Nanobody changes at the helical face of a putative pterin-4-alpha-carbinolamine dehydratase

The starting design is a nanobody that lies against a helical face of its target, a putative pterin-4-alpha-carbinolamine dehydratase from the Terrabacteria group. All structures and effects described here come from computation, with nothing measured at the bench.

Target sequence: MAKLEESEILSALKEKIKGWEHTGDEIKKVYNFKDFNASIKFVNNLAGIAESMSHHPDIKIQYNKVTLNLSTHDEGGITSKDIKLAQKADEISS

Starting nanobody: DVQLVESGGGLVQPGGSLRLSCAASESIFSDNLMAWYRQGPGEQRELVAVILVDGIGYYADSVKGRFTISRDNAKNMVYLLMSNLRPEDTAVYYCNRFLGSPWGQGTQVTVSS

Folding the sequences together gives this model.
Amino acid sequence: MAKLEESEILSALKEKIKGWEHTGDEIKKVYNFKDFNASIKFVNNLAGIAESMSHHPDIKIQYNKVTLNLSTHDEGGITSKDIKLAQKADEISS
Amino acid sequence: DVQLVESGGGLVQPGGSLRLSCAASESIFSDNLMAWYRQGPGEQRELVAVILVDGIGYYADSVKGRFTISRDNAKNMVYLLMSNLRPEDTAVYYCNRFLGSPWGQGTQVTVSS
């Protein structure tokens, strides 16, 4: 699977994964939840999805905030797997 | 009390279908992500599908579009509908809560002409 071009990343940010931002070699989003329990539920659901895809995010939990950073290390940047995982994270966050 | 019972496996031809069932104790099933795994000869157990409490399923790429995971929360049951089966789907299939232990006996699926 190939590293996405800048134009492809910009298109995805506009059309598929709103609220995500491109920073360096990664895409990032901060989710805000009602409380710590909601953050943990989100992370547990995300873990199941990530495992099914064999593609895993960097996860930071700060009480009611969950920060996800996605990249494909083997490719040195962002791939379609990162976009797909971001879409699924958005899907389960609501 | 037996905590996990898988059933529904068997011998099928390529292209065939099977429906696997999993009866789980309430302590394993209730409010947990449930999953199907499989283990082929000489291989490690691998995740096939996971289903969230709300019933939305997610799948490994190798089975996406062919397998459907579902759950019946009232009966503590998880199902795996397998369609368009291939020889590489041959394995012992196990259900469990996601990241759970111990395991049941599993159910053998053999896809051969």
């Amino acid at each position: 699977m190939a590293k996405l071009e800048e134009s492809e990343i910009l298109s995805a940010l506009k059309e598929k994964i709103k609220g995500w931002e491109h920073t360096g070699d990664e895409i990032k989003k901060v989710y805000n939840f009602k409380d710590f329990n909601a953050s943990i539920k989100f992370v547990n659901n995300l873990a199941g999805i990530a495992e099914s895809m064999s593609h895993h995010p960097d996860i930071k939990i700060q009480y009611n905030k969950v920060t996800l950073n996605l990249s494909t290390h083997d490719e040195g940047g962002i791939t379609s797997k990162d976009i797909k995982l971001a879409q699924k994270a958005d899907e389960i966050s609501s | 009390d037996v905590q996990l019972v898988e059933s529904g496996g068997g011998l099928v031809q390529p292209g065939g279908s099977l429906r696997l069932s999993c009866a789980a104790s309430e302590s394993i099933f209730s409010d947990n992500l449930m999953a199907w795994y499989r283990q082929g000869p000489g291989e490690q157990r691998e995740l096939v599908a996971v289903i969230l409490v709300d019933g939305i399923g997610y799948y490994a790429d190798s089975v996406k579009g062919r397998f459907t995971i579902s759950r019946d929360n009232a009966k503590n049951m998880v199902y795996l509908l397998m369609s368009n089966l291939r020889p590489e789907d041959t394995a012992v299939y196990y259900c469990n809560r996601f990241l759970g232990s111990p395991w049941g006996q599993g159910t053998q699926v053999t896809v051969s002409s």

Numbering runs sequentially along each chain and follows no antibody scheme. The nanobody's Leu33 in CDR1 and Leu52 in CDR2 both rest against target Asn45. Also in CDR2, Val50 covers target Gly48, and Tyr58 lies on target Ile49 and Lys88. Phe98 in CDR3 spans target Ala47, Gly48 and Glu51, while framework Leu47 meets target Glu51 and Ser52. All changes are in the nanobody. Each mutant is built on and compared with the current lead, initially the starting design.

V50Q/F98V is predicted to weaken binding greatly. Both original side chains cover target Gly48, which has no side chain and leaves a stretch of helix open to close nonpolar contact. The mutant puts a polar amide there and removes the aromatic ring. It has no reliable placement on the target, and either change could be responsible.

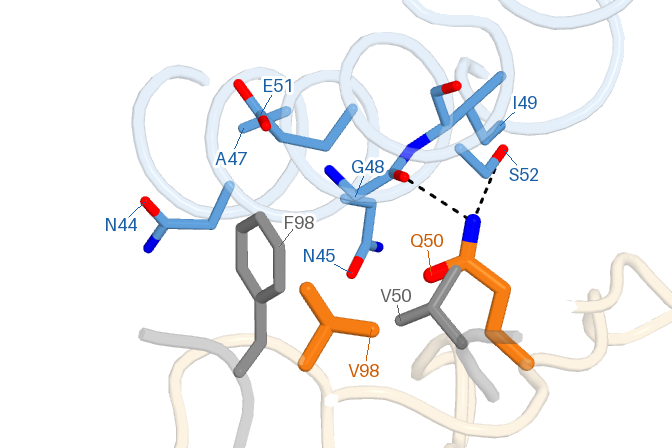
V50Q/F98V near target Ala47, Gly48, Ile49 and Glu51, with old side chains in gray, new ones in orange and target residues in blue. The close-ups each come from a single predicted structure, whose polar contacts are dashed; a bond that most other predictions lack is treated as absent in the text.

V50L/F98H also brings a large predicted weakening of binding. Leucine keeps position 50 nonpolar but reaches farther than valine, and histidine offers a smaller, more polar ring in place of the one on target Ala47, Gly48 and Glu51. The complex is too uncertain to show what either new residue touches.

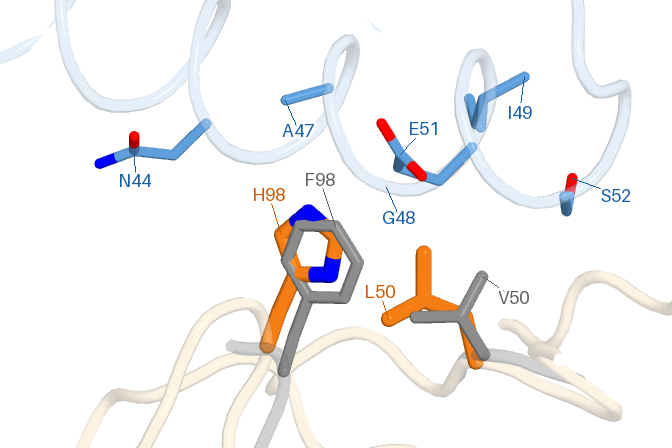
V50L/F98H beside target Ala47, Gly48, Ile49 and Glu51.

With V50F/F98L, binding is predicted to be much weaker. The mutant has a ring at position 50 and an aliphatic side chain at 98, reversing the original arrangement, and finds no dependable pose. Both residues remain hydrophobic, which suggests that shape matters around target Gly48 as well as nonpolar character.

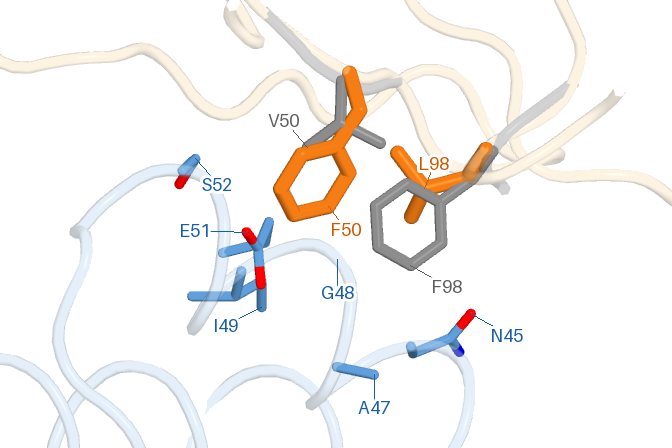
V50F/F98L, laid onto the starting design's pose, near target Ala47, Gly48 and Glu51.

L33R/Y59L is predicted to weaken binding sharply. The leucine against target Asn45 becomes long and positively charged, while CDR2 loses a tyrosine that only grazes target Ser52. A charge may be hard to accommodate at position 33, but there is no trustworthy pose, and the effects of the two changes cannot be separated.

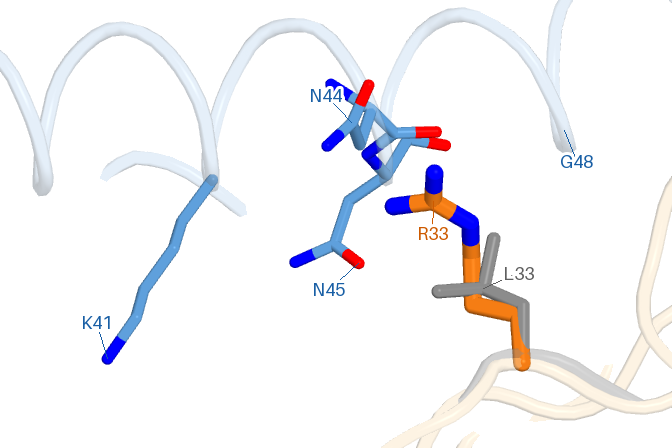
L33R, laid onto the starting design's pose, with target Lys41, Asn44, Asn45 and Gly48.

For L33I/F98I, the prediction is far weaker binding. Isoleucine branches right next to the backbone, so it may not reproduce either the fit of Leu33 on target Asn45 or the flat cover that Phe98 gives target Ala47 and Gly48. That remains an inference, as the mutant cannot be placed with confidence.

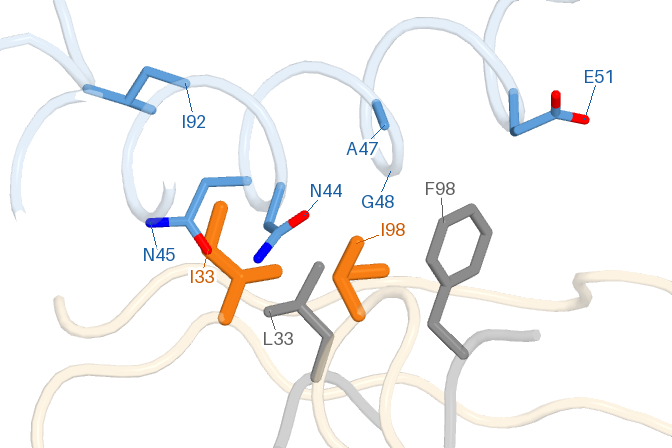
L33I/F98I with target Asn44, Asn45, Ala47, Gly48 and Glu51.

L33M is predicted to weaken binding. Methionine is close to leucine in size but unbranched and more flexible. In this background, even so mild a change at the contact with target Asn45 leaves the pose uncertain, and no new contacts are available to explain why.

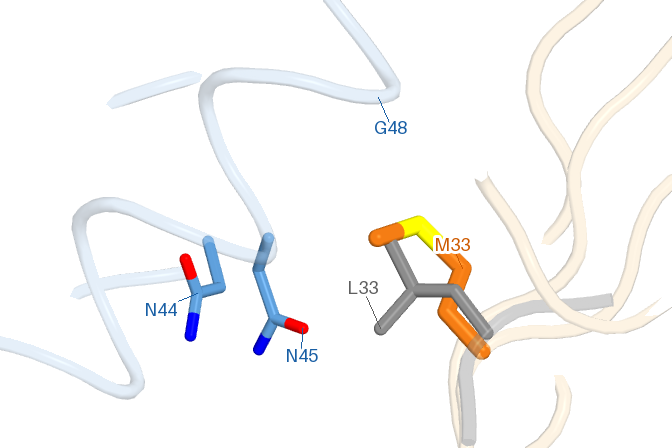
L33M next to target Asn44, Asn45 and Gly48.

S101E leaves predicted binding about the same. This CDR3 position makes no lasting contact with the target as either serine or glutamate, so the added negative charge appears to have no partner. The change is not carried forward.

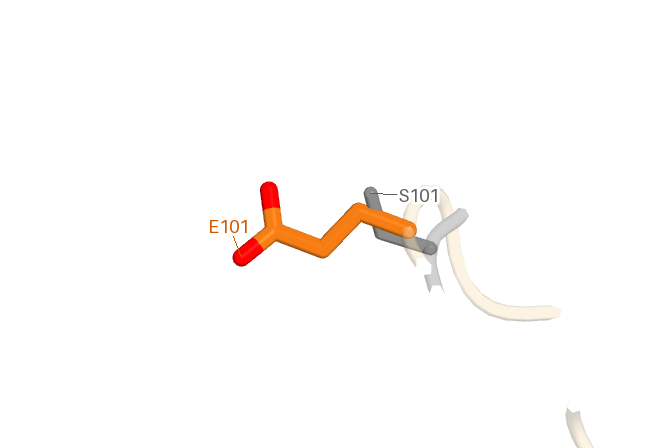
S101E, with no target residue near enough to be drawn.

V50G/Y58F is predicted to weaken binding severely. Glycine removes the side chain that covers target Gly48, and phenylalanine drops the hydroxyl from the ring lying on target Ile49 and Lys88. Two facing glycines could leave a gap in the interface, though no credible pose emerges to support this or to single out either change.

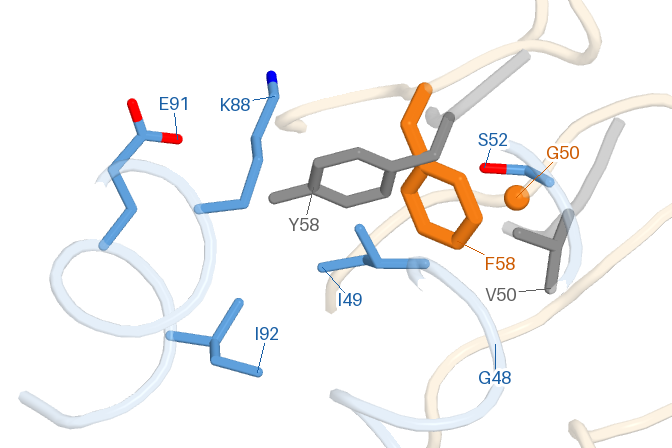
V50G/Y58F near target Gly48, Ile49, Ser52 and Lys88.

Y58S/Y59H is predicted to strengthen binding and becomes the current lead. Ser58 gives up the tyrosine's contact with target Lys88, stays against Ile49 and forms a hydrogen bond to Ser52. His59 only brushes target Ser52, as Tyr59 does.

Elsewhere in CDR2, Leu52 now reaches target Ile49 and Ile92, and Ile56 meets target Glu91. Removing the bulky ring at 58 may let the loop settle closer to the helices, although the gain belongs to the two changes together.

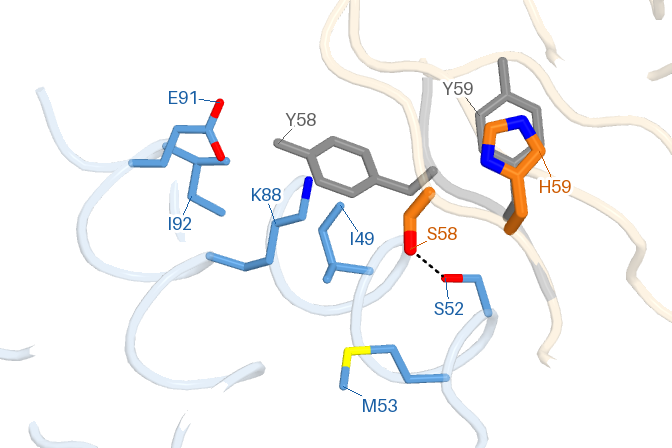
Y58S/Y59H with target Ile49, Ser52, Lys88, Glu91 and Ile92.

With L33M/G57S, predicted binding strengthens, and this mutant takes over as the current lead. Met33 keeps the leucine's contact with target Asn45 and extends to Gly48. Position 57 hydrogen-bonds to target Lys88 through its backbone both before and after, so serine may act by making the loop less flexible.

L33M alone is unfavorable in the starting design. Its effect may depend on the altered CDR2, or G57S may supply the gain. The lead now carries L33M/G57S/Y58S/Y59H.

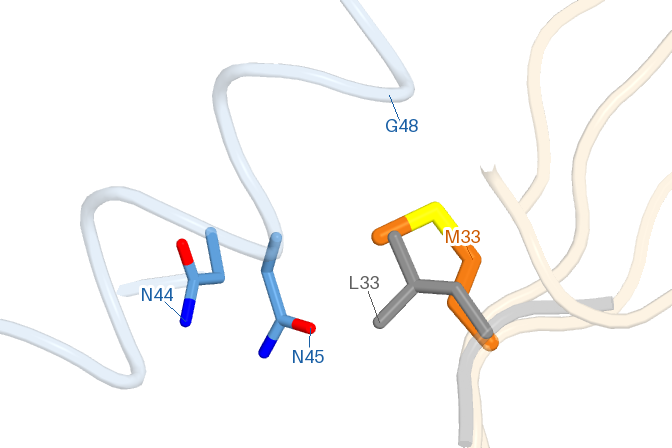
L33M against target Asn44, Asn45 and Gly48.

V50T is predicted to weaken binding greatly. In the current lead, Val50 sits against target Gly48, Ile49 and Ser52. Threonine has almost the same shape, with a hydroxyl in place of a methyl, yet the nanobody no longer has a well-defined placement. A likely reason is that this enclosed position suits a nonpolar group and poorly compensates a hydroxyl for the water it loses.

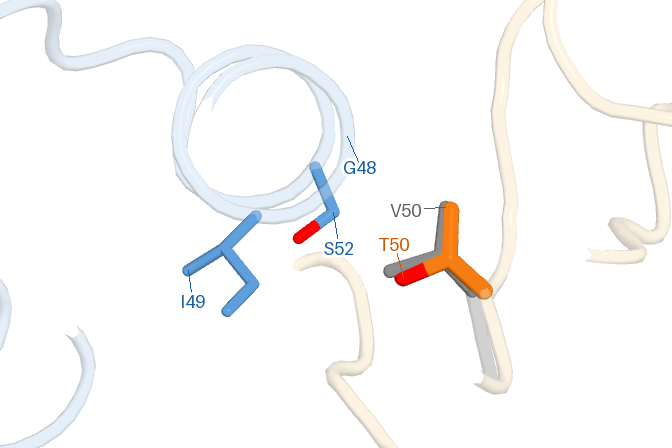
V50T facing target Gly48, Ile49 and Ser52.

S58T weakens predicted binding. Threonine still touches target Ile49 and Ser52, but the serine's hydrogen bond to Ser52 is gone, and the nanobody's Val50 loses contact with target Ile49. The extra methyl may turn the hydroxyl away from its partner and nudge the neighboring residues out of place.

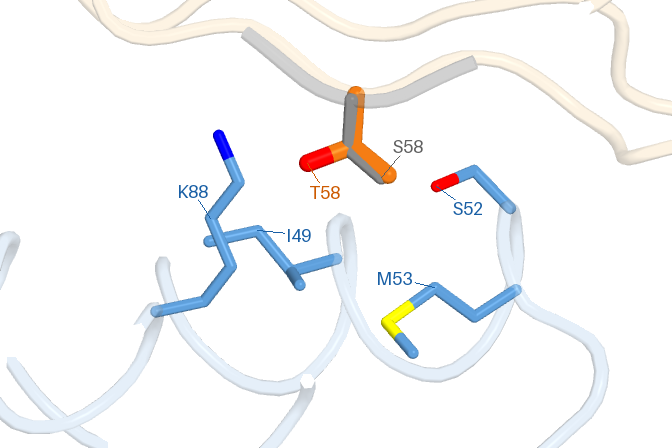
S58T among target Ile49, Ser52, Met53 and Lys88.

M33H is predicted to make binding much weaker. A rigid, polar ring replaces the flexible chain lying along target Asn45 and Gly48, and the pose becomes unreliable. Since leucine and methionine can each occupy this site, it seems to favor a nonpolar side chain with some freedom to bend.

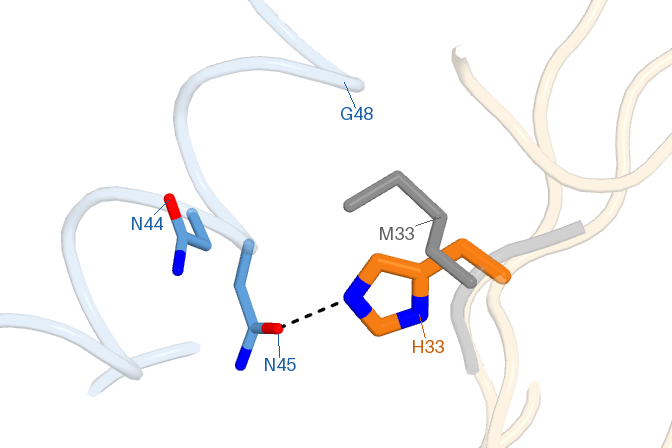
M33H beside target Asn44, Asn45 and Gly48.

L52Y/I56L gives a large predicted loss of binding strength. In the current lead, Leu52 touches target Asn45 and Ile92, and Ile56 touches target Glu91 and Ile92. The mutant adds bulk at one position and moves a branch at the other. Crowding near target Ile92 is plausible, but without a convincing pose neither change can be blamed individually.

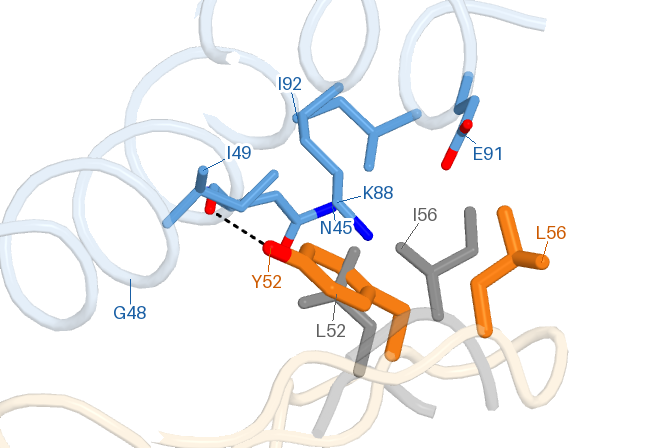
L52Y/I56L near target Asn45, Ile49, Glu91 and Ile92.

V50I/S57M makes little difference to predicted binding, and the current lead stays. Ile50 touches target Gly48 but lacks the valine's contacts with Ile49 and Ser52. Met57 keeps the hydrogen bond to target Lys88, as might be expected of a bond made by the backbone. Both changes may be tolerated, or their effects may cancel.

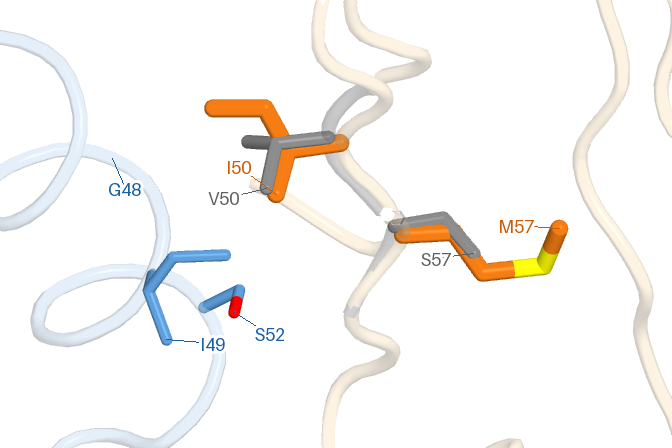
V50I/S57M, with target Gly48, Ile49 and Ser52 drawn.

V50I/F98L is predicted to weaken binding sharply. Ile50 holds on to target Gly48 and Ile49 but misses Ser52. Leu98 only skims target Gly48, whereas phenylalanine covers Ala47, Gly48 and Glu51, and the nanobody's Met33 also loses its contact with Gly48. Because V50I is tolerated alongside S57M, the missing ring is the likelier cause, though this mutant does not isolate it.

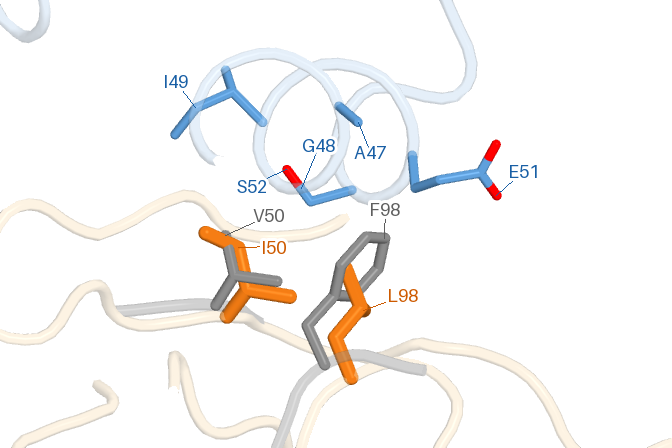
V50I/F98L over target Ala47, Gly48, Ile49, Glu51 and Ser52.

L52T is predicted to strengthen binding and is carried into the current lead. The shorter, more polar threonine stays against target Asn45 and gives up the leucine's contact with Ile92. It may be a more comfortable neighbor for the asparagine's amide, but no new hydrogen bond appears, and the contacts alone do not explain the gain.

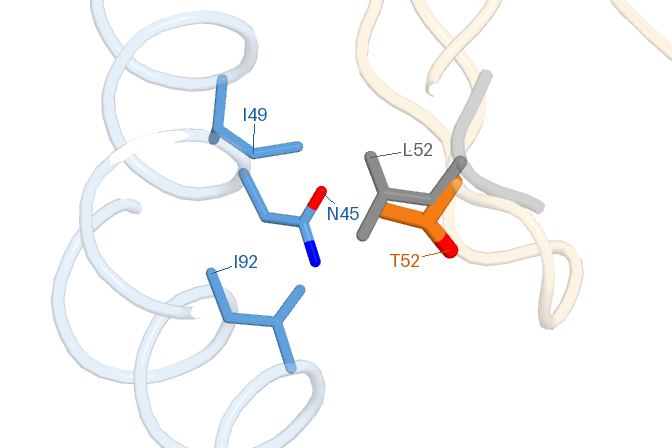
L52T with target Asn45, Ile49 and Ile92.

Under F98H, predicted binding weakens. Histidine still lies on target Ala47 and Gly48 but loses the contact with Glu51. As a single change, it points to a preference for the larger, nonpolar phenyl ring, which seems better able to span this flat part of the helix.

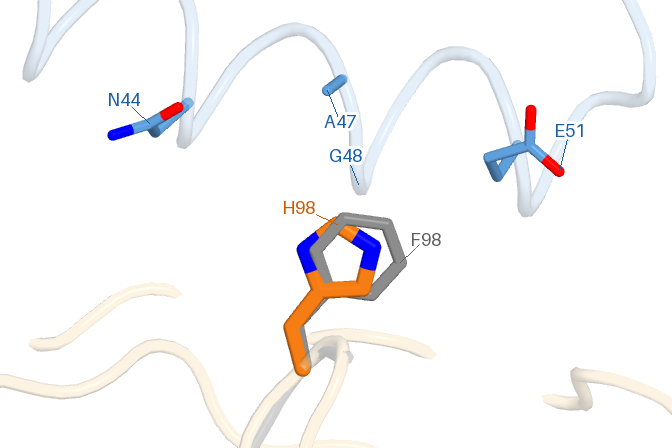
F98H against target Asn44, Ala47, Gly48 and Glu51.

The best design overall carries L33M/L52T/G57S/Y58S/Y59H. It is predicted to bind much more strongly than the starting nanobody, and its modelled interface is moderately confident.

Final nanobody: DVQLVESGGGLVQPGGSLRLSCAASESIFSDNMMAWYRQGPGEQRELVAVITVDGISSHADSVKGRFTISRDNAKNMVYLLMSNLRPEDTAVYYCNRFLGSPWGQGTQVTVSS

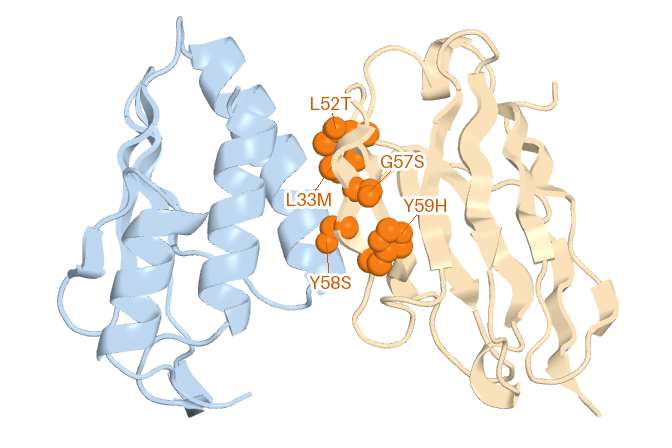
The whole final complex, with the target in pale blue, the nanobody in pale orange and the side chains that differ from the start as orange spheres.

On this target, the predictions favor close nonpolar cover of the helix around Gly48. The nanobody provides it with a compact aliphatic Val50 on target Gly48, Ile49 and Ser52, a flat aromatic Phe98 on Ala47, Gly48 and Glu51, and a flexible Met33 on Asn45 and Gly48. Methionine is favorable only in the company of the CDR2 changes. Framework Leu47 extends the cover to target Glu51 and Ser52, though it is never varied.

Along CDR2, the predictions favor small polar side chains at two sites: Thr52 beside target Asn45, and Ser58, introduced together with His59, hydrogen-bonding to target Ser52. The nanobody's Ile56 rests on target Glu91 and Ile92, and the backbone at 57 bonds to target Lys88 with every side chain tried. In the framework, Asp61 forms a salt bridge with target Lys81, while Lys64 sits near the like charge of target Lys84. Neither is tested.

The clearest things to avoid, by these predictions, are a polar group at 50, histidine at 33 or 98, and an extra methyl at 58. Losing the ring at 98, removing or greatly enlarging the side chain at 50, and adding charge at 33 or bulk at 52 also look unfavorable, though that evidence comes only from paired changes.